The surface that this binder covers on its target, a DUF177 domain-containing protein from Alkaliphilus, centers on a helix with an exposed phenylalanine and methionine. Two tyrosines and an isoleucine lie to one side, and acidic side chains are spread over much of the rest.

Target sequence: MNIDLGALKREKKSQLDLDFLLNLDTINYYGDEILLPNPFSVKGKLYIMNDKVFLTSDINTVMEVNCSRCLKPFTYQFSSKVNAELVNEELYEEEEDEDPGDIILYHNNIIDLAEIIKDNIFMNIPIQTLCDRDCKGICAKCGIDLNEEQCRCNLDKNEEEKVIDPRLAKLKELL

Starting minibinder, 63 residues: SINYSKMSDDEIRELAGEEYEKYFYKKEGRPFDFSIITPEEEQEFKKTMKKLLRKFKRERRRQ

Folding the sequences together gives this model.
Amino acid sequence: MNIDLGALKREKKSQLDLDFLLNLDTINYYGDEILLPNPFSVKGKLYIMNDKVFLTSDINTVMEVNCSRCLKPFTYQFSSKVNAELVNEELYEEEEDEDPGDIILYHNNIIDLAEIIKDNIFMNIPIQTLCDRDCKGICAKCGIDLNEEQCRCNLDKNEEEKVIDPRLAKLKELL
Amino acid sequence: SINYSKMSDDEIRELAGEEYEKYFYKKEGRPFDFSIITPEEEQEFKKTMKKLLRKFKRERRRQ
């Protein structure tokens, strides 16, 4: 979805409301292809204030994922925000020691909303997802769900803090 | 000798990931390990990835 800043300025508009769906289908995430079957709801605005251009947006979807500790499927509510000043890349001077998160560059007076939103989604997809902050996981010896049951393995040392990182598990398979 | 001008957005993201691993190793003296990542390391990861994505997309446009 492209926005022409030249057209916006010629029409003397100081604001453009955004309300659309973005369907990614998949995203590559550190060597894994993640399925994203539900569209992302994108709601926000682009506005001009004091000759500067700003973008604010709320990004939401529902994901079906597995808990990193107990492996149970659950529904994860993804939510992220964009709050940025949009700057012409030809005028931008790079600052090495500062947080880049408040500046997004554009080219040829065109704002590529899809690209901006995709990058925000990529940066904010959680590396690990938990069905509950206090999830006890599975017993390392017998595989029982410690959130629902006690097992005899609990007479020994508790191992339920181990979290399975799919990227690390994949690497170990190659060794 | 990378030809950025024909890279897809997914290829740009993969390249950024590879460069982040190099950056992390130079900074911390150890390989990056997602299984033991701290909240502070996650924040630094996101900040650095934003910079790398911006850099590589500018290179793609300039070619």

The binder touches this surface with two helices and the loop between them. Below, Asn28, Tyr29, Tyr30 and all residues numbered above 63 belong to the target, and the others to the binder. All structures and effects come from computation, with nothing measured experimentally. Each variant is made from the best design so far and compared with it, and its mutations are kept only if it does better.

We begin in helix 2 with K51Q and L53N. Lys51 hydrogen-bonds to the target backbone at Glu96 and Glu98, while Leu53 rests against Met123. The pair is predicted to impair binding. Gln51 loses those hydrogen bonds, and Asn53 sets a polar amide against the methionine. Either change could be responsible.

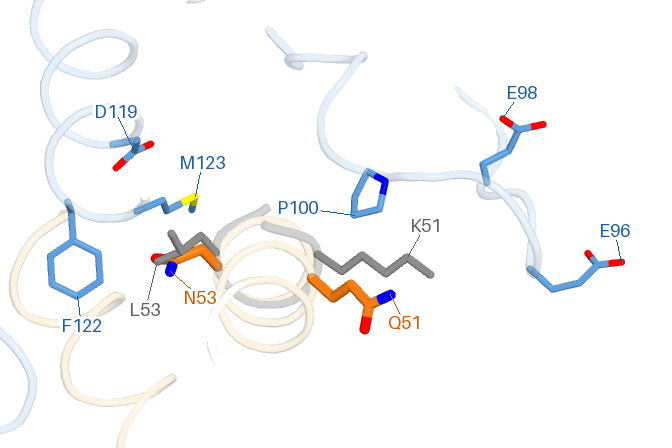
K51Q and L53N near Glu96, Glu98, Pro100 and Met123, with old side chains gray, new ones orange and target residues blue. Only one of the repeated predictions is pictured each time, with dashes for its possible hydrogen bonds; the discussion ignores those that don't recur across predictions.

K50N replaces a lysine lying against Gly101 and Met123, and R61L an arginine that forms a salt bridge with Glu89. Predicted binding hardly changes. Asn50 adds a hydrogen bond to the Gly101 backbone, and Leu61 still touches Glu89 and His107. The salt bridge may be dispensable, or its loss may be offset.

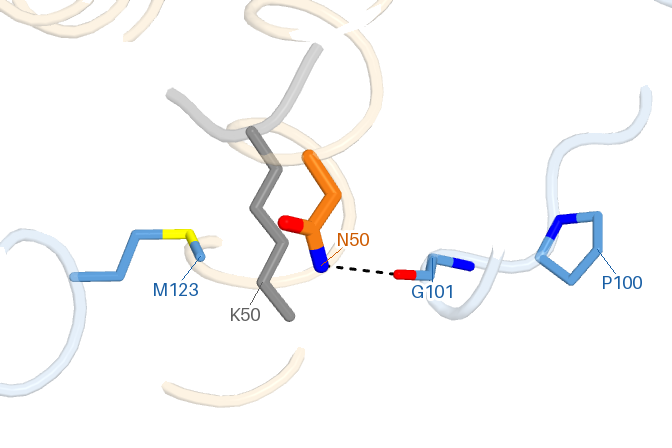
K50N beside the target's Pro100, Gly101 and Met123.

Next come G17M in helix 1, where glycine only grazes Tyr30, and F34R in the loop, where phenylalanine contacts Tyr30 and Ile127. This variant outperforms the start by a wide margin in silico, and both mutations are kept. Met17 lies against Tyr30, which also gains a hydrogen bond with the binder's Glu21. Arg34 retains the Ile127 contact and hydrogen-bonds to Tyr29 and the backbone of Met123 and Ile125. Methionine plausibly fills a gap while arginine supplies donors to exposed carbonyls, though their contributions cannot be separated here.

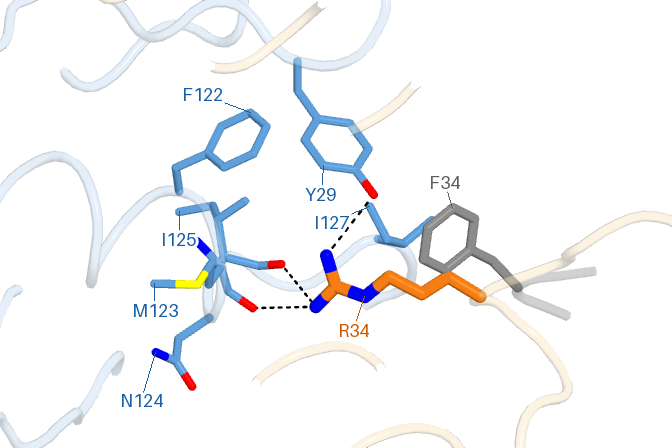
F34R among Tyr29, Met123, Ile125 and Ile127, with the old binder laid onto the new pose.

F45Y, L53V and R61E all fall in helix 2. Phe45 scarcely reaches Met123, Leu53 sits against Asp119 and Met123, and Arg61 pairs with Glu89. Together the mutations are predicted to impair binding. Tyr45 gains a hydrogen bond to Tyr29, but the shorter Val53 leaves Asp119 and Glu61 loses the salt bridge. Poorer packing and an added acid near Glu89 are both possible causes.

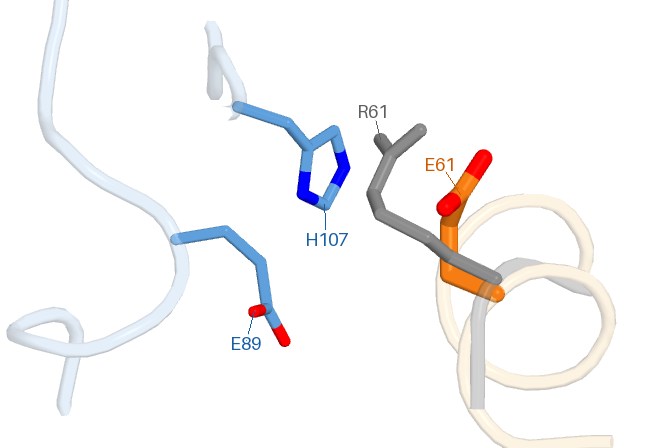
R61E with the target's Glu89 and His107.

D9N alters a helix 1 aspartate close to the target's Glu115, and I36N a loop residue with no lasting target contact. The variant is predicted to improve binding and becomes the best design so far. Asn9 hydrogen-bonds to Glu115, whereas Asn36 stays out of contact. The likely gain is that a neutral hydrogen-bond donor replaces a repelling charge.

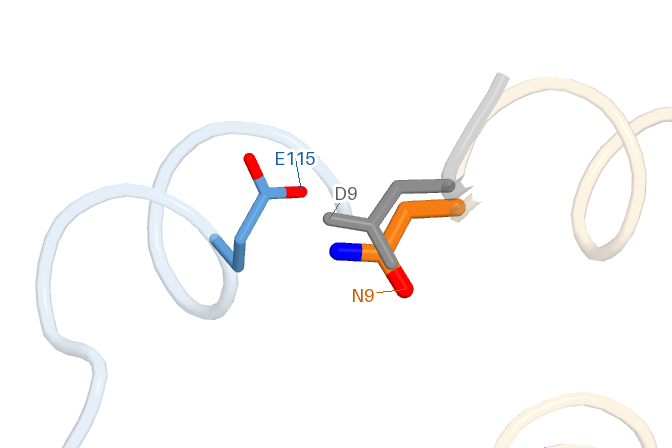
D9N next to the target's Glu115.

Consider two arginines, changed by R13V and R58E. In helix 1, Arg13 forms salt bridges with Glu115 and Asp119; in helix 2, Arg58 hydrogen-bonds to the backbone of Glu89 and Tyr92. In silico, the variant underperforms severely. Val13 touches only Phe122, and Glu58 gives up the backbone bonds while bringing negative charge near Glu89. Both probably spoil the match to this acidic surface.

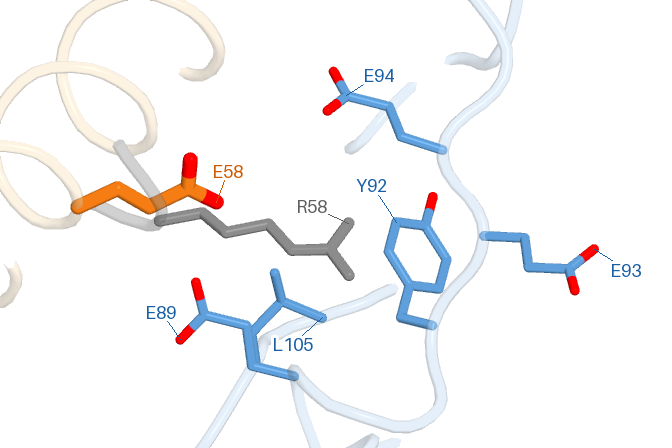
R58E near Glu89, Tyr92 and Leu105.

S35R changes a loop serine touching Gln128, and M49L a helix 2 methionine touching Met123. The computed result is about level with the best design so far. Arg35 additionally reaches Ile127 and Leu49 reaches Phe122, so extra contacts do not by themselves make a better design.

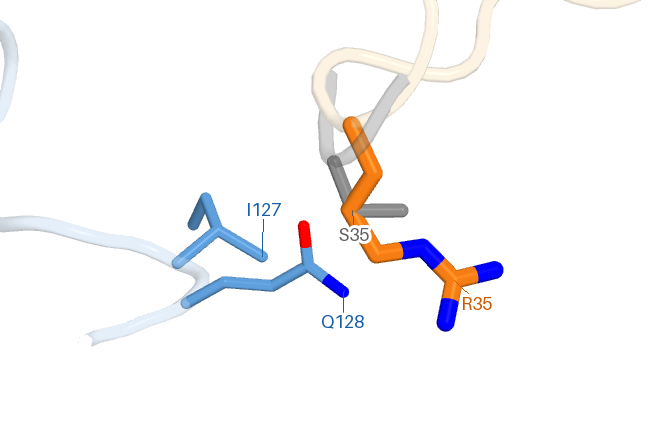
S35R alongside Ile127 and Gln128.

In helix 2, K57Y replaces the lysine paired with Asp119, and R58K the arginine bonded to the Glu89 and Tyr92 backbone. The combination is predicted to impair binding. Tyr57 trades the salt bridge for a hydrogen bond, and Lys58 merely brushes Glu89. Since lysine keeps the charge, position 58 may depend on arginine's reach and multiple donors, although the change at 57 could also matter.

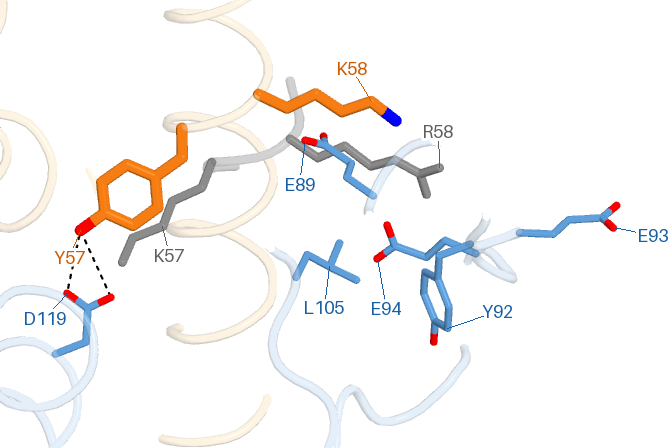
R58K and K57Y with Glu89, Tyr92, Leu105 and Asp119.

D10E lengthens a helix 1 aspartate paired with Lys118, while K46I replaces a helix 2 lysine hydrogen-bonded to Asn124. This variant greatly underperforms in silico. The binder shifts: Glu10 now touches Asn28, Ile46 hardly meets the target, and Asn9 and Arg13 lose their bonds to Glu115. The cost may lie in this wider rearrangement, which cannot be assigned to either mutation alone.

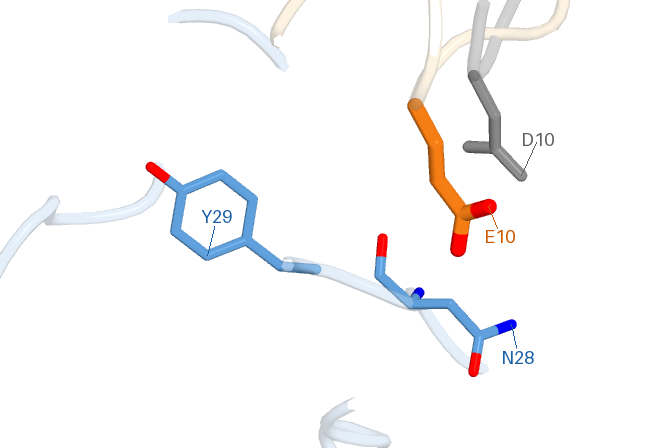
D10E near Asn28 and Tyr29, with the old binder superimposed on the new pose.

E14K reverses the charge of a helix 1 residue at the edge of Asn28, and K51Y replaces a lysine resting on Pro100. Binding is predicted to stay much the same. Lys14 finds no steady partner and Tyr51 keeps the proline contact, suggesting that neither original side chain contributes much.

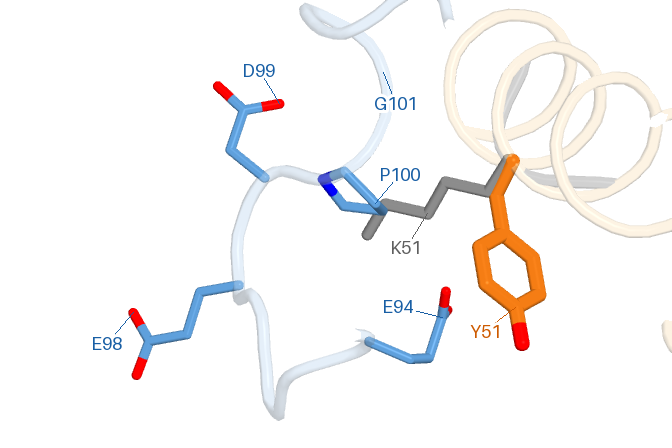
K51Y beside Glu98, Asp99 and Pro100.

Now take R34Q, S35F and K47I. Arg34 bonds to Tyr29 and the target backbone, Ser35 touches Gln128, and Lys47 in helix 2 touches Pro100. The variant underperforms in silico. Phe35 makes a backbone hydrogen bond to Gln128 and Ile47 meets Asp99, while Gln34 lies against Tyr30 and Ile127 without arginine's hydrogen bonds. Glutamine may be too short to span those partners.

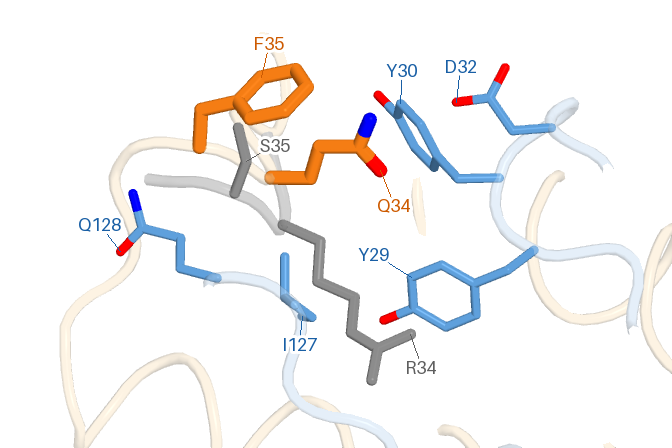
R34Q and S35F near Tyr29, Tyr30, Ile127 and Gln128, with the old binder overlaid on the new pose.

E14Q, I37V and K46L change, respectively, the glutamate bordering Asn28, a loop isoleucine without a steady contact, and the lysine bonded to Asn124. They are predicted to improve binding, and all three are carried forward. Gln14 hydrogen-bonds to the backbone of Asn28 and Tyr30, Leu46 settles against Met123, and Val37 remains out of contact. The binder's Lys50 also gains a salt bridge with Asp102. The amide's backbone bonds and leucine's nonpolar fit are both plausible contributors.

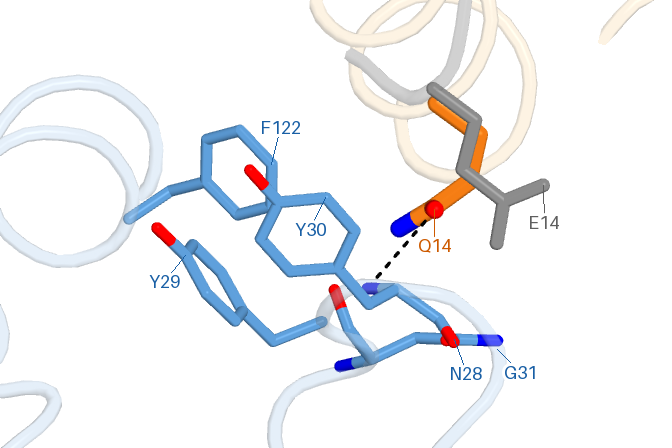
E14Q with the target's Asn28, Tyr29 and Tyr30.

F45W enlarges a ring that now rests on Met123, and K47E reverses a charge just within reach of Asp99. The prediction is impaired binding. Trp45 still contacts Met123 and Glu47 has no stable partner, while the binder's Met49 loses touch with Phe122. Bulk or charge repulsion might be involved, but the contacts offer no clear explanation.

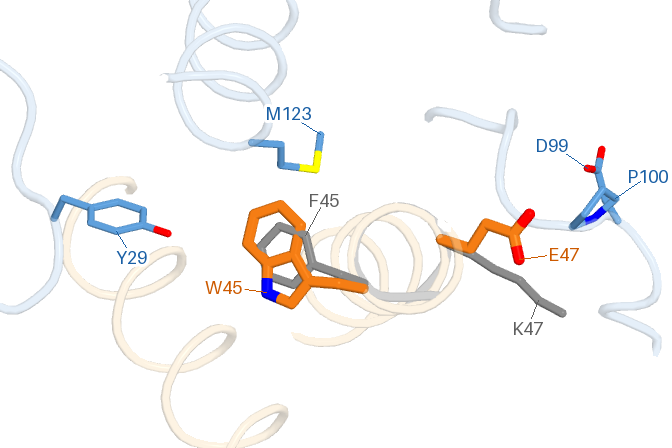
F45W and K47E near Tyr29, Asp99, Pro100 and Met123.

Three aromatic side chains arrive with R13Y, F32W and K51F. Arg13 bridges Glu115 and Asp119, the loop's Phe32 skims Tyr30, and Lys51 now has no steady contact. This variant underperforms the best design so far in silico. Trp32 still only skims Tyr30, and Phe51 reaches Pro100. Tyr13 hydrogen-bonds to Asp119 but cannot form salt bridges, and Asn9 loses Glu115, so a looser hold on the two acids is the likely cost.

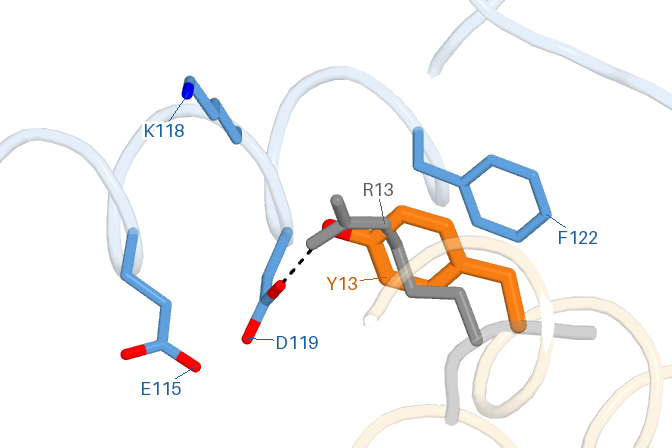
R13Y among Glu115, Lys118, Asp119 and Phe122.

R13Y appears again, with Q14E and R34L. The original residues supply the salt bridges to Glu115 and Asp119, the backbone bonds at Asn28 and Tyr30, and the bonds to Tyr29, Met123 and Ile125, respectively. The set is predicted to impair binding sharply. Tyr13 again bonds to Asp119, Glu14 has no lasting contact, and Leu34 simply leans on Tyr30 and Ile127. Losing three polar anchors together probably accounts for the size of the drop.

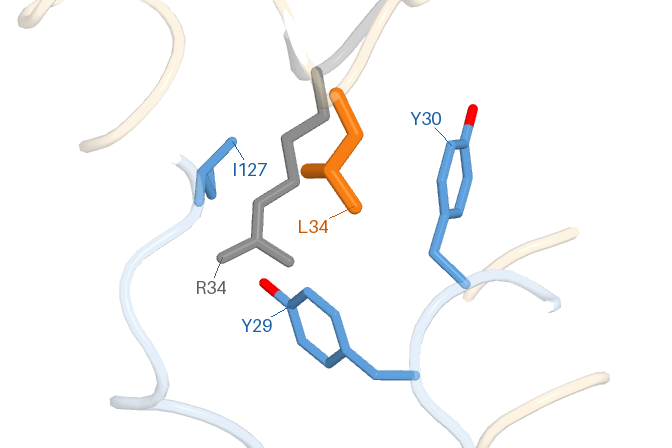
R34L with Tyr29, Tyr30 and Ile127, the old binder being laid onto the new pose.

L46F and L53A make one leucine on Met123 larger and the other smaller. The result heavily underperforms in silico. Phe46 extends to Ile127, but Ala53 loses contact with the target, and the binder's Arg13 and Glu21 lose their respective bonds to Glu115 and Tyr30. A gap at 53, extra bulk at 46, or both may disturb how the binder sits.

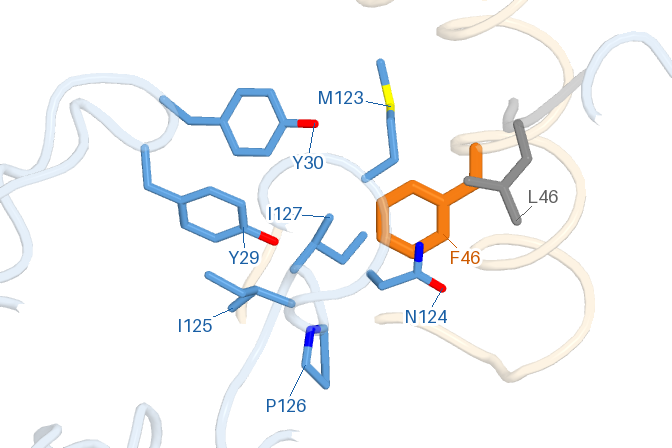
L46F near Met123, Asn124 and Ile127.

E21D shortens the helix 1 glutamate bonded to Tyr30, and K51R replaces a lysine with no regular partner. Predicted binding is essentially unchanged. Asp21 keeps the hydrogen bond and Arg51 makes no steady contact, which likely explains the tie.

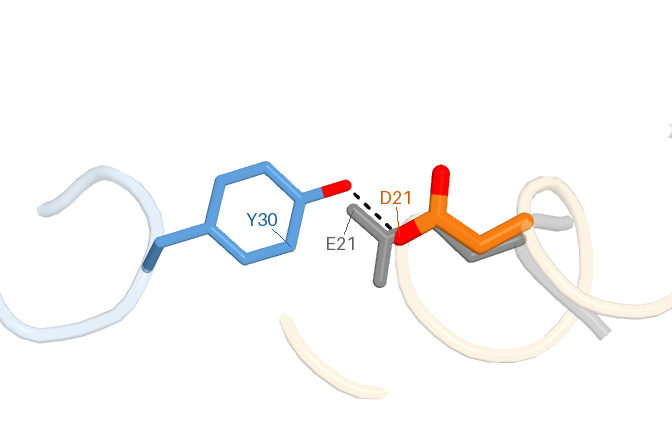
E21D beside the target's Tyr30.

The best design overall therefore carries D9N, E14Q, G17M, F34R, I36N, I37V and K46L. It far outperforms the start in silico, and its interface is predicted with confidence.

Final sequence: SINYSKMSNDEIRQLAMEEYEKYFYKKEGRPFDRSNVTPEEEQEFLKTMKKLLRKFKRERRRQ

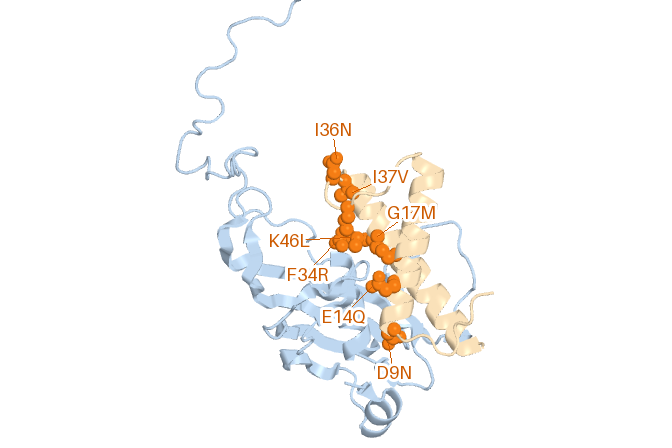
The final complex, with the target pale blue, the binder pale orange and side chains that differ from the start as orange spheres.

Against this target, the predictions favor a nonpolar center surrounded by hydrogen-bond donors and positive charge. Binder residues Phe45, Leu46, Met49 and Leu53 cover Met123, with Met49 also reaching Phe122, while Met17 and an acid at 21 meet Tyr30. Arginine is favored at 13 for Glu115 and Asp119, and at 34 and 58 for the target backbone. Neutral amides suit positions 9 and 14, and Lys57 pairs with Asp119. Positions 35, 49, 50, 51 and 61 tolerate at least some substitution.

The predictions argue against acids facing Glu115 or Glu89, smaller or polar residues at 53, larger rings at 45, isoleucine or phenylalanine at 46, and replacing the arginines at 13, 34 and 58. Because every variant combines mutations, each of these preferences is an inference from the overall pattern.